# Side-chain swaps in a minibinder against GroES

The target is the bacterial co-chaperonin GroES: MSIKPLYDRVVVKRLAAETTSKGGIVIPDKAAEKSTQGEVVAVGDGALLDNGQLRPLSIKVGDRIVFGQYAGSEIKMEGDTYLIIKESDILAVVEQPRAQEKAA

The starting minibinder has 91 residues: SKMKKLELLVLLITIMQGFRDGKISDKEFRRRARGLLTDENKKVYRKLAKEYKNTEDYYMYKTLMAFLNEDFDLMMEYFEKWKKENKRRRQ

The predicted pose of the binder on its target:
């Protein structure tokens, strides 16, 4: 299966805002903070440079990322929420084990 | 399947975004859009349209119906409305 966004676009599955695992500690007023983390499910071929070549994206499928609160366009499908965002809207990559790399 | 629906919707959306952003020409946009309209893909796009018809993403339904009718100007008009509503709902 290959979802292929155009150029510098990335498809992210939004993670739930309530990721509290320590005995039910919940961020108060969570309605004021939308989830800003997601797991990358697809990446484009790269940023289109002025010379027509593609600069590969540093983001890879399986990365967990932090993105701007209003980044991209939101797609709801079968109970899941996805975002199509630009690479430039990604604020950080969360360090994770590399198990996903071997599954591809 | 869900993944096929997501694949085809993402392809269409990013082509429309690329045209909107000036990254692909009008000619290239129409070529890519028509290229997506194989008989098999049309079945998936029709299913997607039905699934959005009675939801808050009504403008995506209109976008998909215009796409299926190969009215790419109308498709882009509804796409812009969808993007505005999408952004407004997220604040």
């Amino acid at each position: 299966m290959s979802i292929k966004p155009l150029y510098d676009r990335v498809v992210v599955k939004r993670l739930a805002a309530e990721t509290t695992s320590k005995g039910g500690i919940v961020i108060p007023d969570k309605a004021a903070e939308k989830s800003t983390q997601g797991e990358v499910v697809a990446v484009g071929d790269g940023a289109l440079l002025d010379n027509g070549q593609l600069r590969p994206l540093s983001i890879k499928v399986g990365d967990r990322i932090v993105f701007g609160q209003y980044a991209g366009s939101e797609i709801k499908m079968e109970g899941d929420t996805y975002l199509i965002i630009k690479e430039s809207d990604i604020l950080a990559v969360v360090e994770q084990p590399r198990a996903q790399e071997k599954a591809a | 399947s869900k993944m096929k629906k997501l694949e085809l919707l993402v392809l269409l959306i990013t082509i429309m975004q690329g045209f909107r952003d000036g990254k692909i020409s009008d000619k290239e946009f129409r070529r890519r859009a028509r290229g997506l309209l194989t008989d098999e893909n049309k079945k998936v796009y029709r299913k997607l349209a039905k699934e959005y018809k009675n939801t808050e993403d009504y403008y995506m339904y209109k976008t998909l119906m215009a796409f299926l009718n190969e009215d790419f100007d109308l498709m882009m008009e509804y796409f812009e409305k969808w993007k505005k509503e999408n952004k407004r709902r997220r604040q």

The site on GroES combines a hydrophobic patch (I3, P5, V11, I75, M77, Y82 and I84) with the charged residues R9, K76, E78 and D80. Binder helix 1 lies along the patch, helix 3 approaches target K76, and helix 5 meets target Q69 to E74. All structures and binding effects described here are computed rather than measured. Each trial applies swaps to the current lead, the best binder so far.

## Trial 1: M3Y+Y52D

Binder M3 rests against target M1, and binder Y52 hydrogen-bonds to the backbone of target K76. With both swaps introduced, predicted affinity falls sharply. The variant cannot be placed reliably on GroES, so no contacts explain the loss. The starting design remains the current lead.

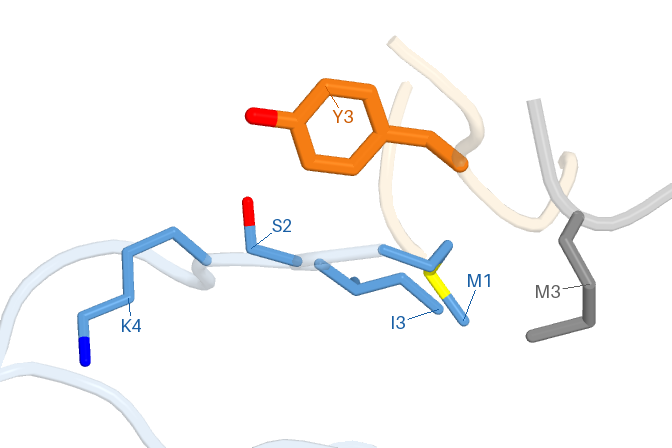
M3Y, laid onto the earlier pose near target M1, S2, I3 and K4, with the old side chain gray, the new one orange and target residues blue. In every panel, a dashed line is a polar contact in that particular model; the text goes by what most predictions agree on, which may be fewer bonds.

## Trial 2: Q17D+D26K

Binder Q17 hydrogen-bonds to target R9, while D26 in helix 2 has no stable partner on GroES. The computed binding call is essentially no change, and neither swap is kept. D17 still touches target R9 but loses the hydrogen bond and gains no salt bridge. Placing opposite charges together does not guarantee that they pair.

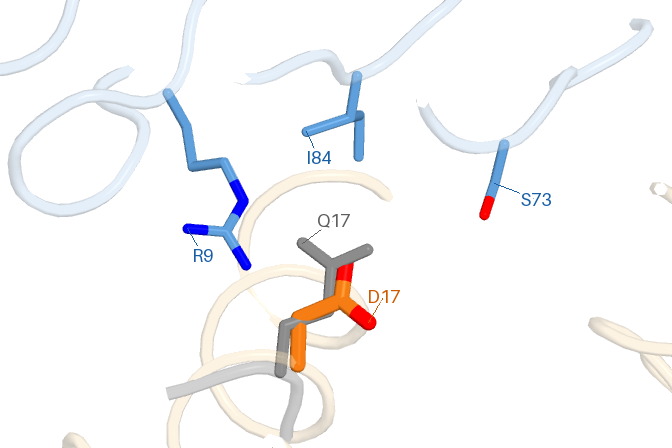
Q17D beside target R9, S73 and I84.

## Trial 3: L9W+W82I

L9 in helix 1 contacts target I75, and W82 in helix 5 lies against target S73. Compared with the current lead, the pair produces much looser predicted binding. W9 still meets target I75, but I82 leaves the interface, and binder K83 and N86 also lose target S73. Added bulk in one helix, lost bulk in the other, or both may unsettle the fit.

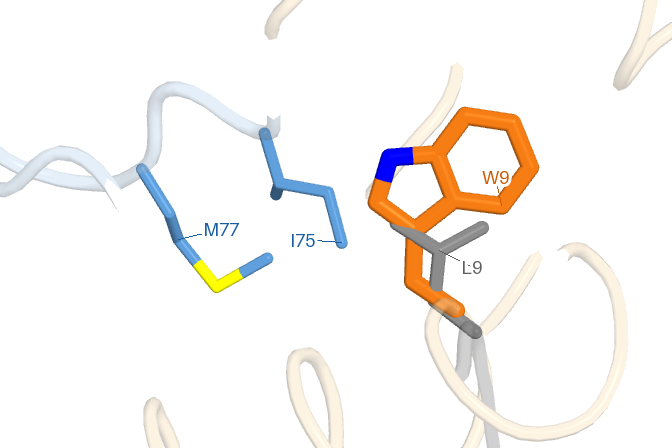
L9W with target I75 and M77.

## Trial 4: R20K+K23L

R20 in helix 1 has no lasting target contact, and K23 in the following loop only grazes target Y7. The variant's engagement with GroES is predicted to intensify, making it the current lead. L23 now sits against target Y7, while K20 stays free. Leucine suits an aromatic neighbor and plausibly supplies the gain, although it is not tested alone.

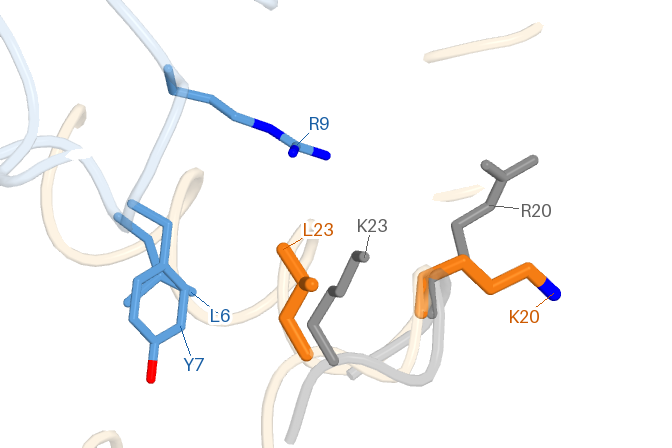
R20K+K23L with target L6, Y7 and R9.

## Trial 5: V10Y+Y52Q

Binder V10 nestles among target I3, V11 and I84, while binder Y52 bonds to the backbone of target K76. With these swaps, modelled affinity drops steeply. No dependable bound structure emerges. Tyrosine may be too large for the space valine fills, but there are no contacts to confirm this.

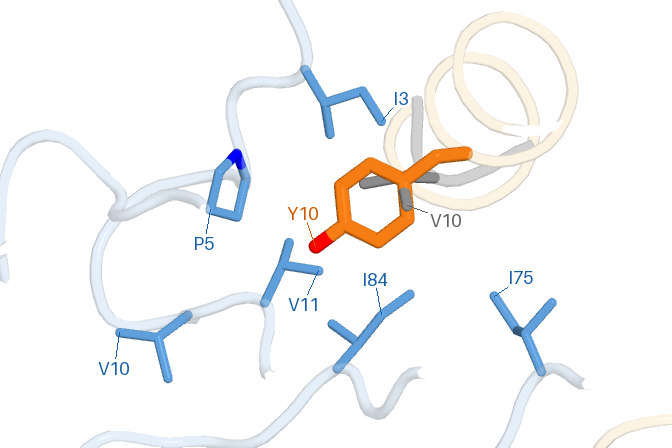
V10Y with target residues including I3, V11 and I84.

## Trial 6: I15T+K84I

Neither I15 in helix 1 nor K84 in helix 5 touches GroES consistently. The predicted binding call is a gain, and both swaps join the current lead. T15 merely brushes target L6 and the binder's new I84 makes no regular contact, so the interface offers no clear explanation.

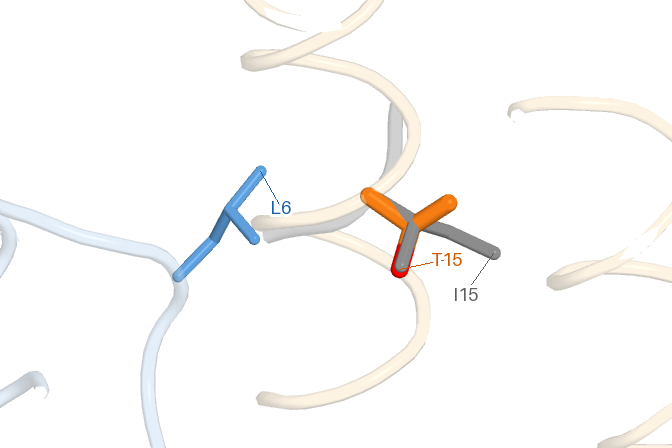
I15T near target L6.

## Trial 7: T14Y+I24M

Binder T14 fits against target P5, L6, R9 and I84 and hydrogen-bonds to the backbone of that L6. Binder loop residue I24 skims target L6 and Y7. Relative to the current lead, the swaps produce far looser computed binding.

Y14 reaches target V11 as well but forfeits the backbone bond, binder Q17 loses its bond to target R9, and M24 finds no stable partner. The ring probably disrupts a snug polar arrangement, which touching more residues does not repay.

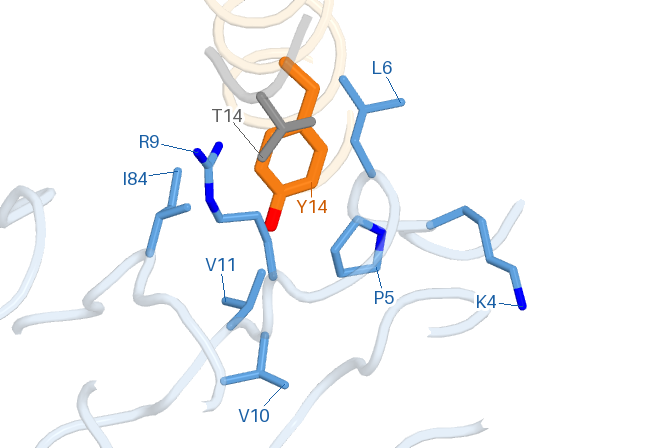
T14Y among target P5, L6, R9, V11 and I84.

## Trial 8: G18A+I24M

G18 in helix 1 lightly touches target L6, and binder I24 grazes target L6 and Y7. This variant's engagement is expected to strengthen, and it becomes the current lead.

A18 settles against target Y7, binder Q17 against target R9, and binder L23 against target L48, while M24 remains peripheral. Alanine adds a small nonpolar surface and favors a helix more than glycine does. It is the likelier contributor, though no variant isolates it.

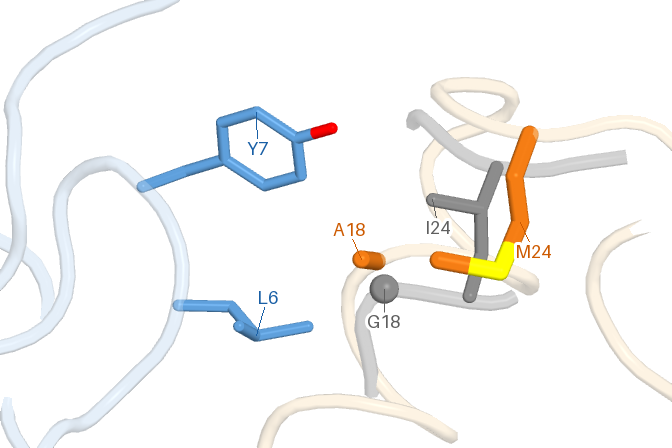
G18A+I24M beside target L6 and Y7.

## Trial 9: E7L+V10M

Binder E7 lies against target S2 and I3, hydrogen-bonding to the serine, and binder V10 contacts target I3, P5, V11 and I84. With the pair introduced, predicted affinity falls heavily. The bound arrangement is too uncertain to interpret. Crowding at position 10 would also fit the V10Y result, but removing the glutamate's hydrogen bond could matter too.

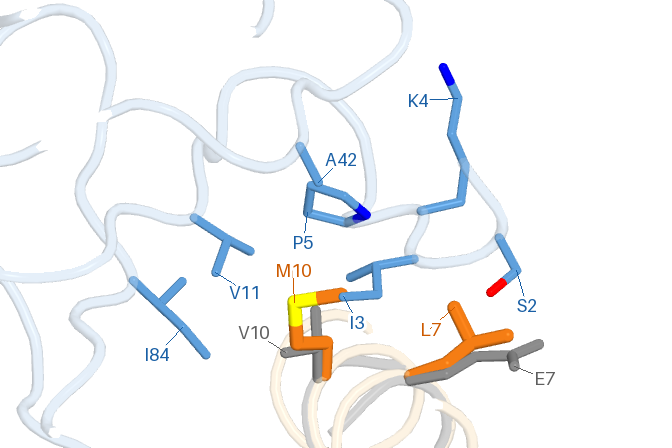
E7L+V10M, laid onto the earlier pose, with target S2, I3, P5, V11 and I84.

## Trial 10: E7R+L11E

Binder E7 bonds to target S2, while binder L11 only skims target K4 and L6. The modelled binding call is no appreciable change, so the current lead stands. R7 lies along target M1, S2 and I3 without the hydrogen bond, and E11 has no persistent contact. Position 7 appears to tolerate either charge, perhaps because both side chains pack through their carbon stems.

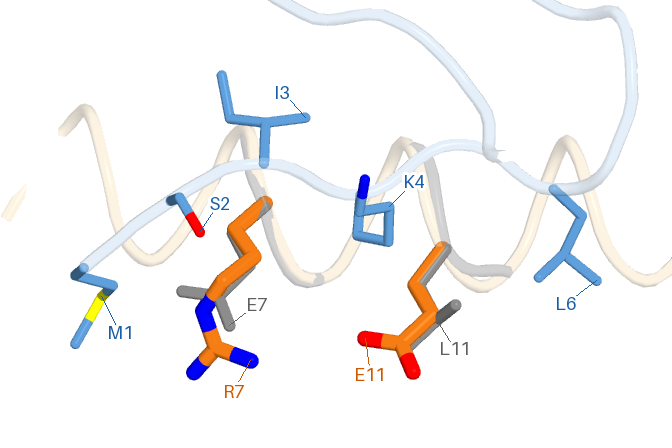
E7R+L11E with target M1, S2, I3, K4 and L6.

## Trial 11: T14S+R90F

Binder T14 combines close packing with its bond to target L6, and R90 in helix 5 hydrogen-bonds to the backbone of target Y70, A71 and G72. Against the current lead, these swaps yield much weaker predicted binding.

S14 keeps its bond but, lacking threonine's methyl group, no longer meets target R9 or I84. F90 retains contact with target Y70 and E74 but cannot donate arginine's hydrogen bonds. Either loss, or both, could be responsible.

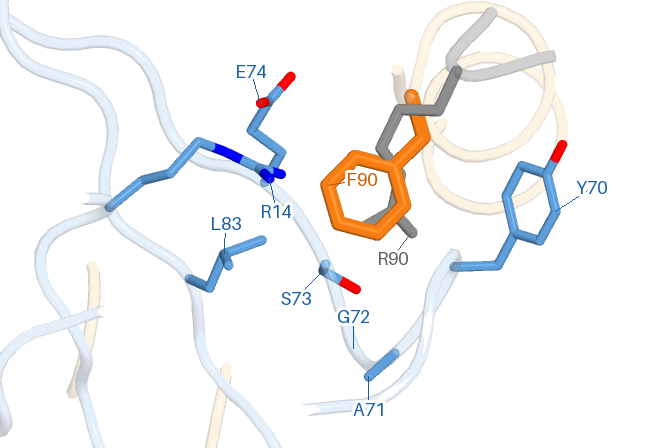
R90F beside target Y70, A71, G72 and E74.

## Trial 12: K2T+L6K

Binder K2 touches target M77 and E78 and forms a salt bridge with target D80. Binder L6 sits among target I3, M77 and Y82. The variant's engagement is predicted to fade.

T2 drops out of the interface, while K6 keeps leucine's neighbors, takes over the salt bridge and hydrogen-bonds to target Y82. These additions may not offset losing K2 and bringing a charge onto a hydrophobic patch.

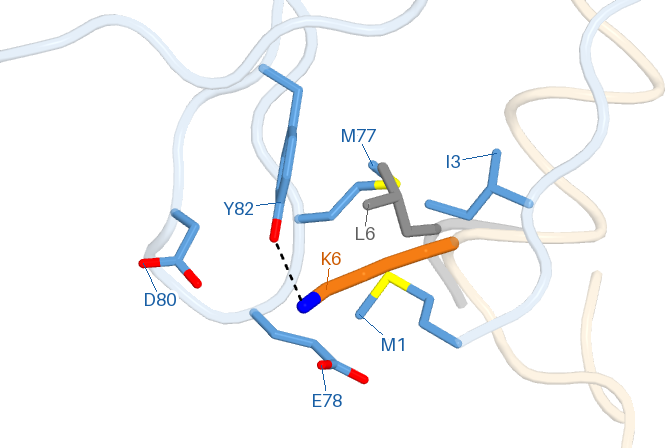
L6K among target I3, M77, E78, D80 and Y82.

## Trial 13: L6I+I13E

Binder L6 contacts target I3, M77 and Y82, and I13, two helical turns along, covers target I75 and I84. With both swapped, computed affinity declines.

I6 keeps the same partners. E13 bonds to target S73 but gives up target I75, and binder Y52 and E56 lose their links to target K76. Placing a carboxylate on a nonpolar surface is a plausible cost, though isoleucine's different branching may contribute.

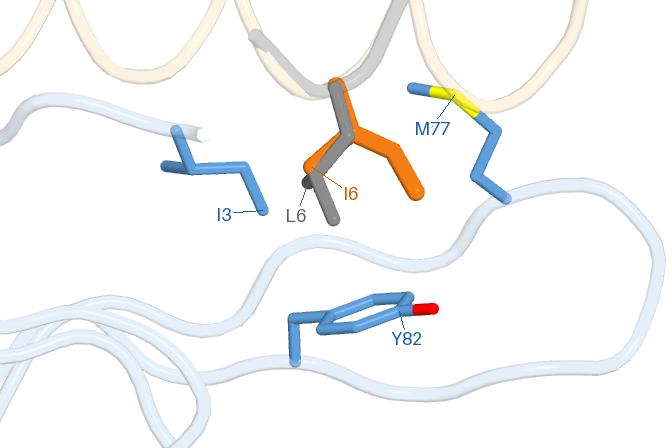
L6I with target I3, M77 and Y82.

## Trial 14: L6A+L9F

Binder L6 spans target I3, M77 and Y82, and binder L9 rests on target I75. The predicted binding call is a large loss.

A6 reaches only target M77, F9 touches target I75 and M77, and binder K2 loses its salt bridge. Alanine probably leaves a gap. The ring may also fit poorly, since both variants with an aromatic residue at position 9 fare badly.

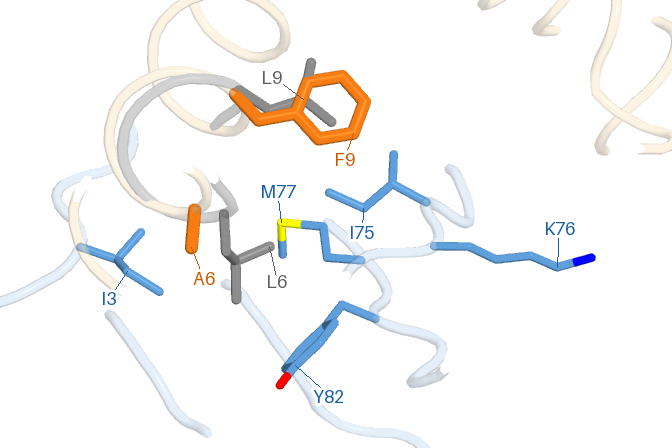
L6A+L9F with target I3, I75, M77 and Y82.

## Trial 15: Y52Q+E56T

Both binder residues hold target K76, Y52 through a backbone hydrogen bond and E56 through a salt bridge. Compared with the current lead, the swaps produce roughly equivalent modelled binding and are not kept. Neither new residue maintains a target contact. The lost links may be worth little because water competes for them, and this tolerance points toward V10Y as the problem in trial 5.

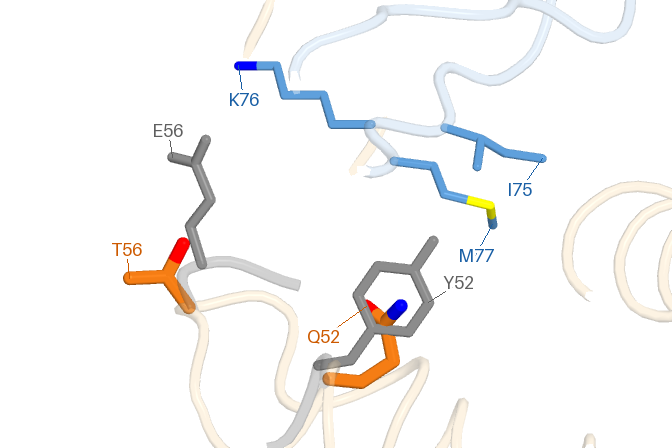
Y52Q+E56T near target I75, K76 and M77.

## Trial 16: L11E+Y52I

Binder L11 brushes target K4 and L6, and binder Y52 bonds to the backbone of target K76. The variant's engagement is expected to remain steady, leaving the current lead in place. E11 grazes target K4, I52 has no stable contact, and binder E56 loses its salt bridge. The links to target K76 again appear dispensable.

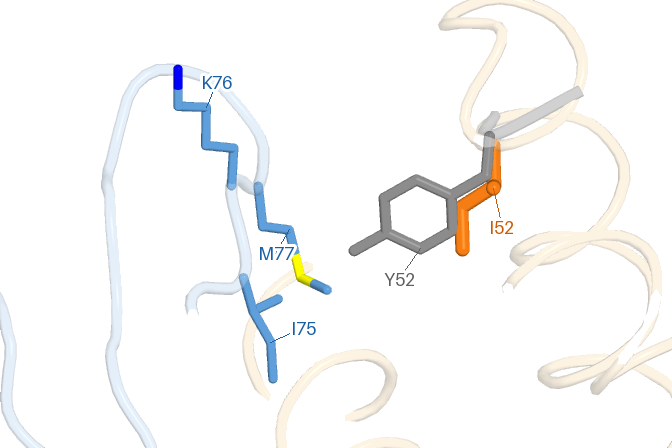
Y52I near target I75, K76 and M77.

## I15T+G18A+R20K+K23L+I24M+K84I

The best design comes from trial 8 and also carries the swaps of trials 4 and 6. Its interface is modelled with confidence, and it is predicted to bind far better than the starting design.

Its sequence is: SKMKKLELLVLLITTMQAFKDGLMSDKEFRRRARGLLTDENKKVYRKLAKEYKNTEDYYMYKTLMAFLNEDFDLMMEYFEKWKIENKRRRQ

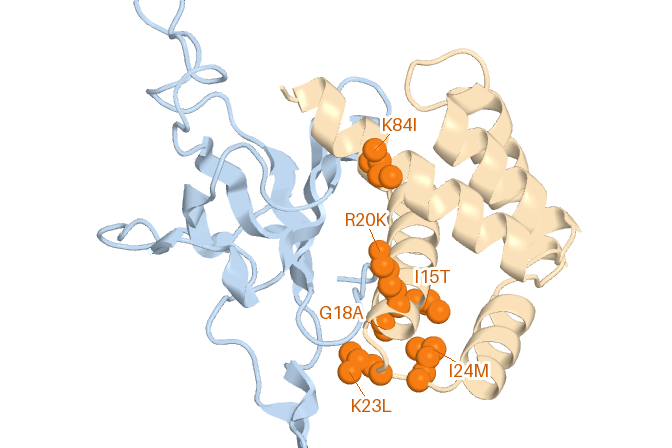
The final complex, with GroES pale blue, the binder pale orange and side chains that differ from the start as orange spheres.

## What GroES wants from a binder

The predictions favor an aliphatic face on helix 1, with binder L6, L9, V10 and I13 fitted to the target's hydrophobic patch. Around it they favor threonine at binder position 14 and arginine at 90, both bonding to target backbone, and lysine at 2 beside target D80. Modest nonpolar side chains near target Y7, such as binder A18 and L23, accompany predicted gains. Because the swaps come in pairs, these preferences remain inferences.

Binder positions 7, 11, 17, 26, 52 and 56 tolerate at least some change, and the links to target K76 seem optional. The predictions disfavor variants that enlarge binder positions 9, 10 or 14, shrink position 6, put charge at 6 or 13, or combine M3Y with Y52D or T14S with R90F. Overall, they favor preserving the close fit of helix 1 while adding small hydrophobic contacts around target Y7.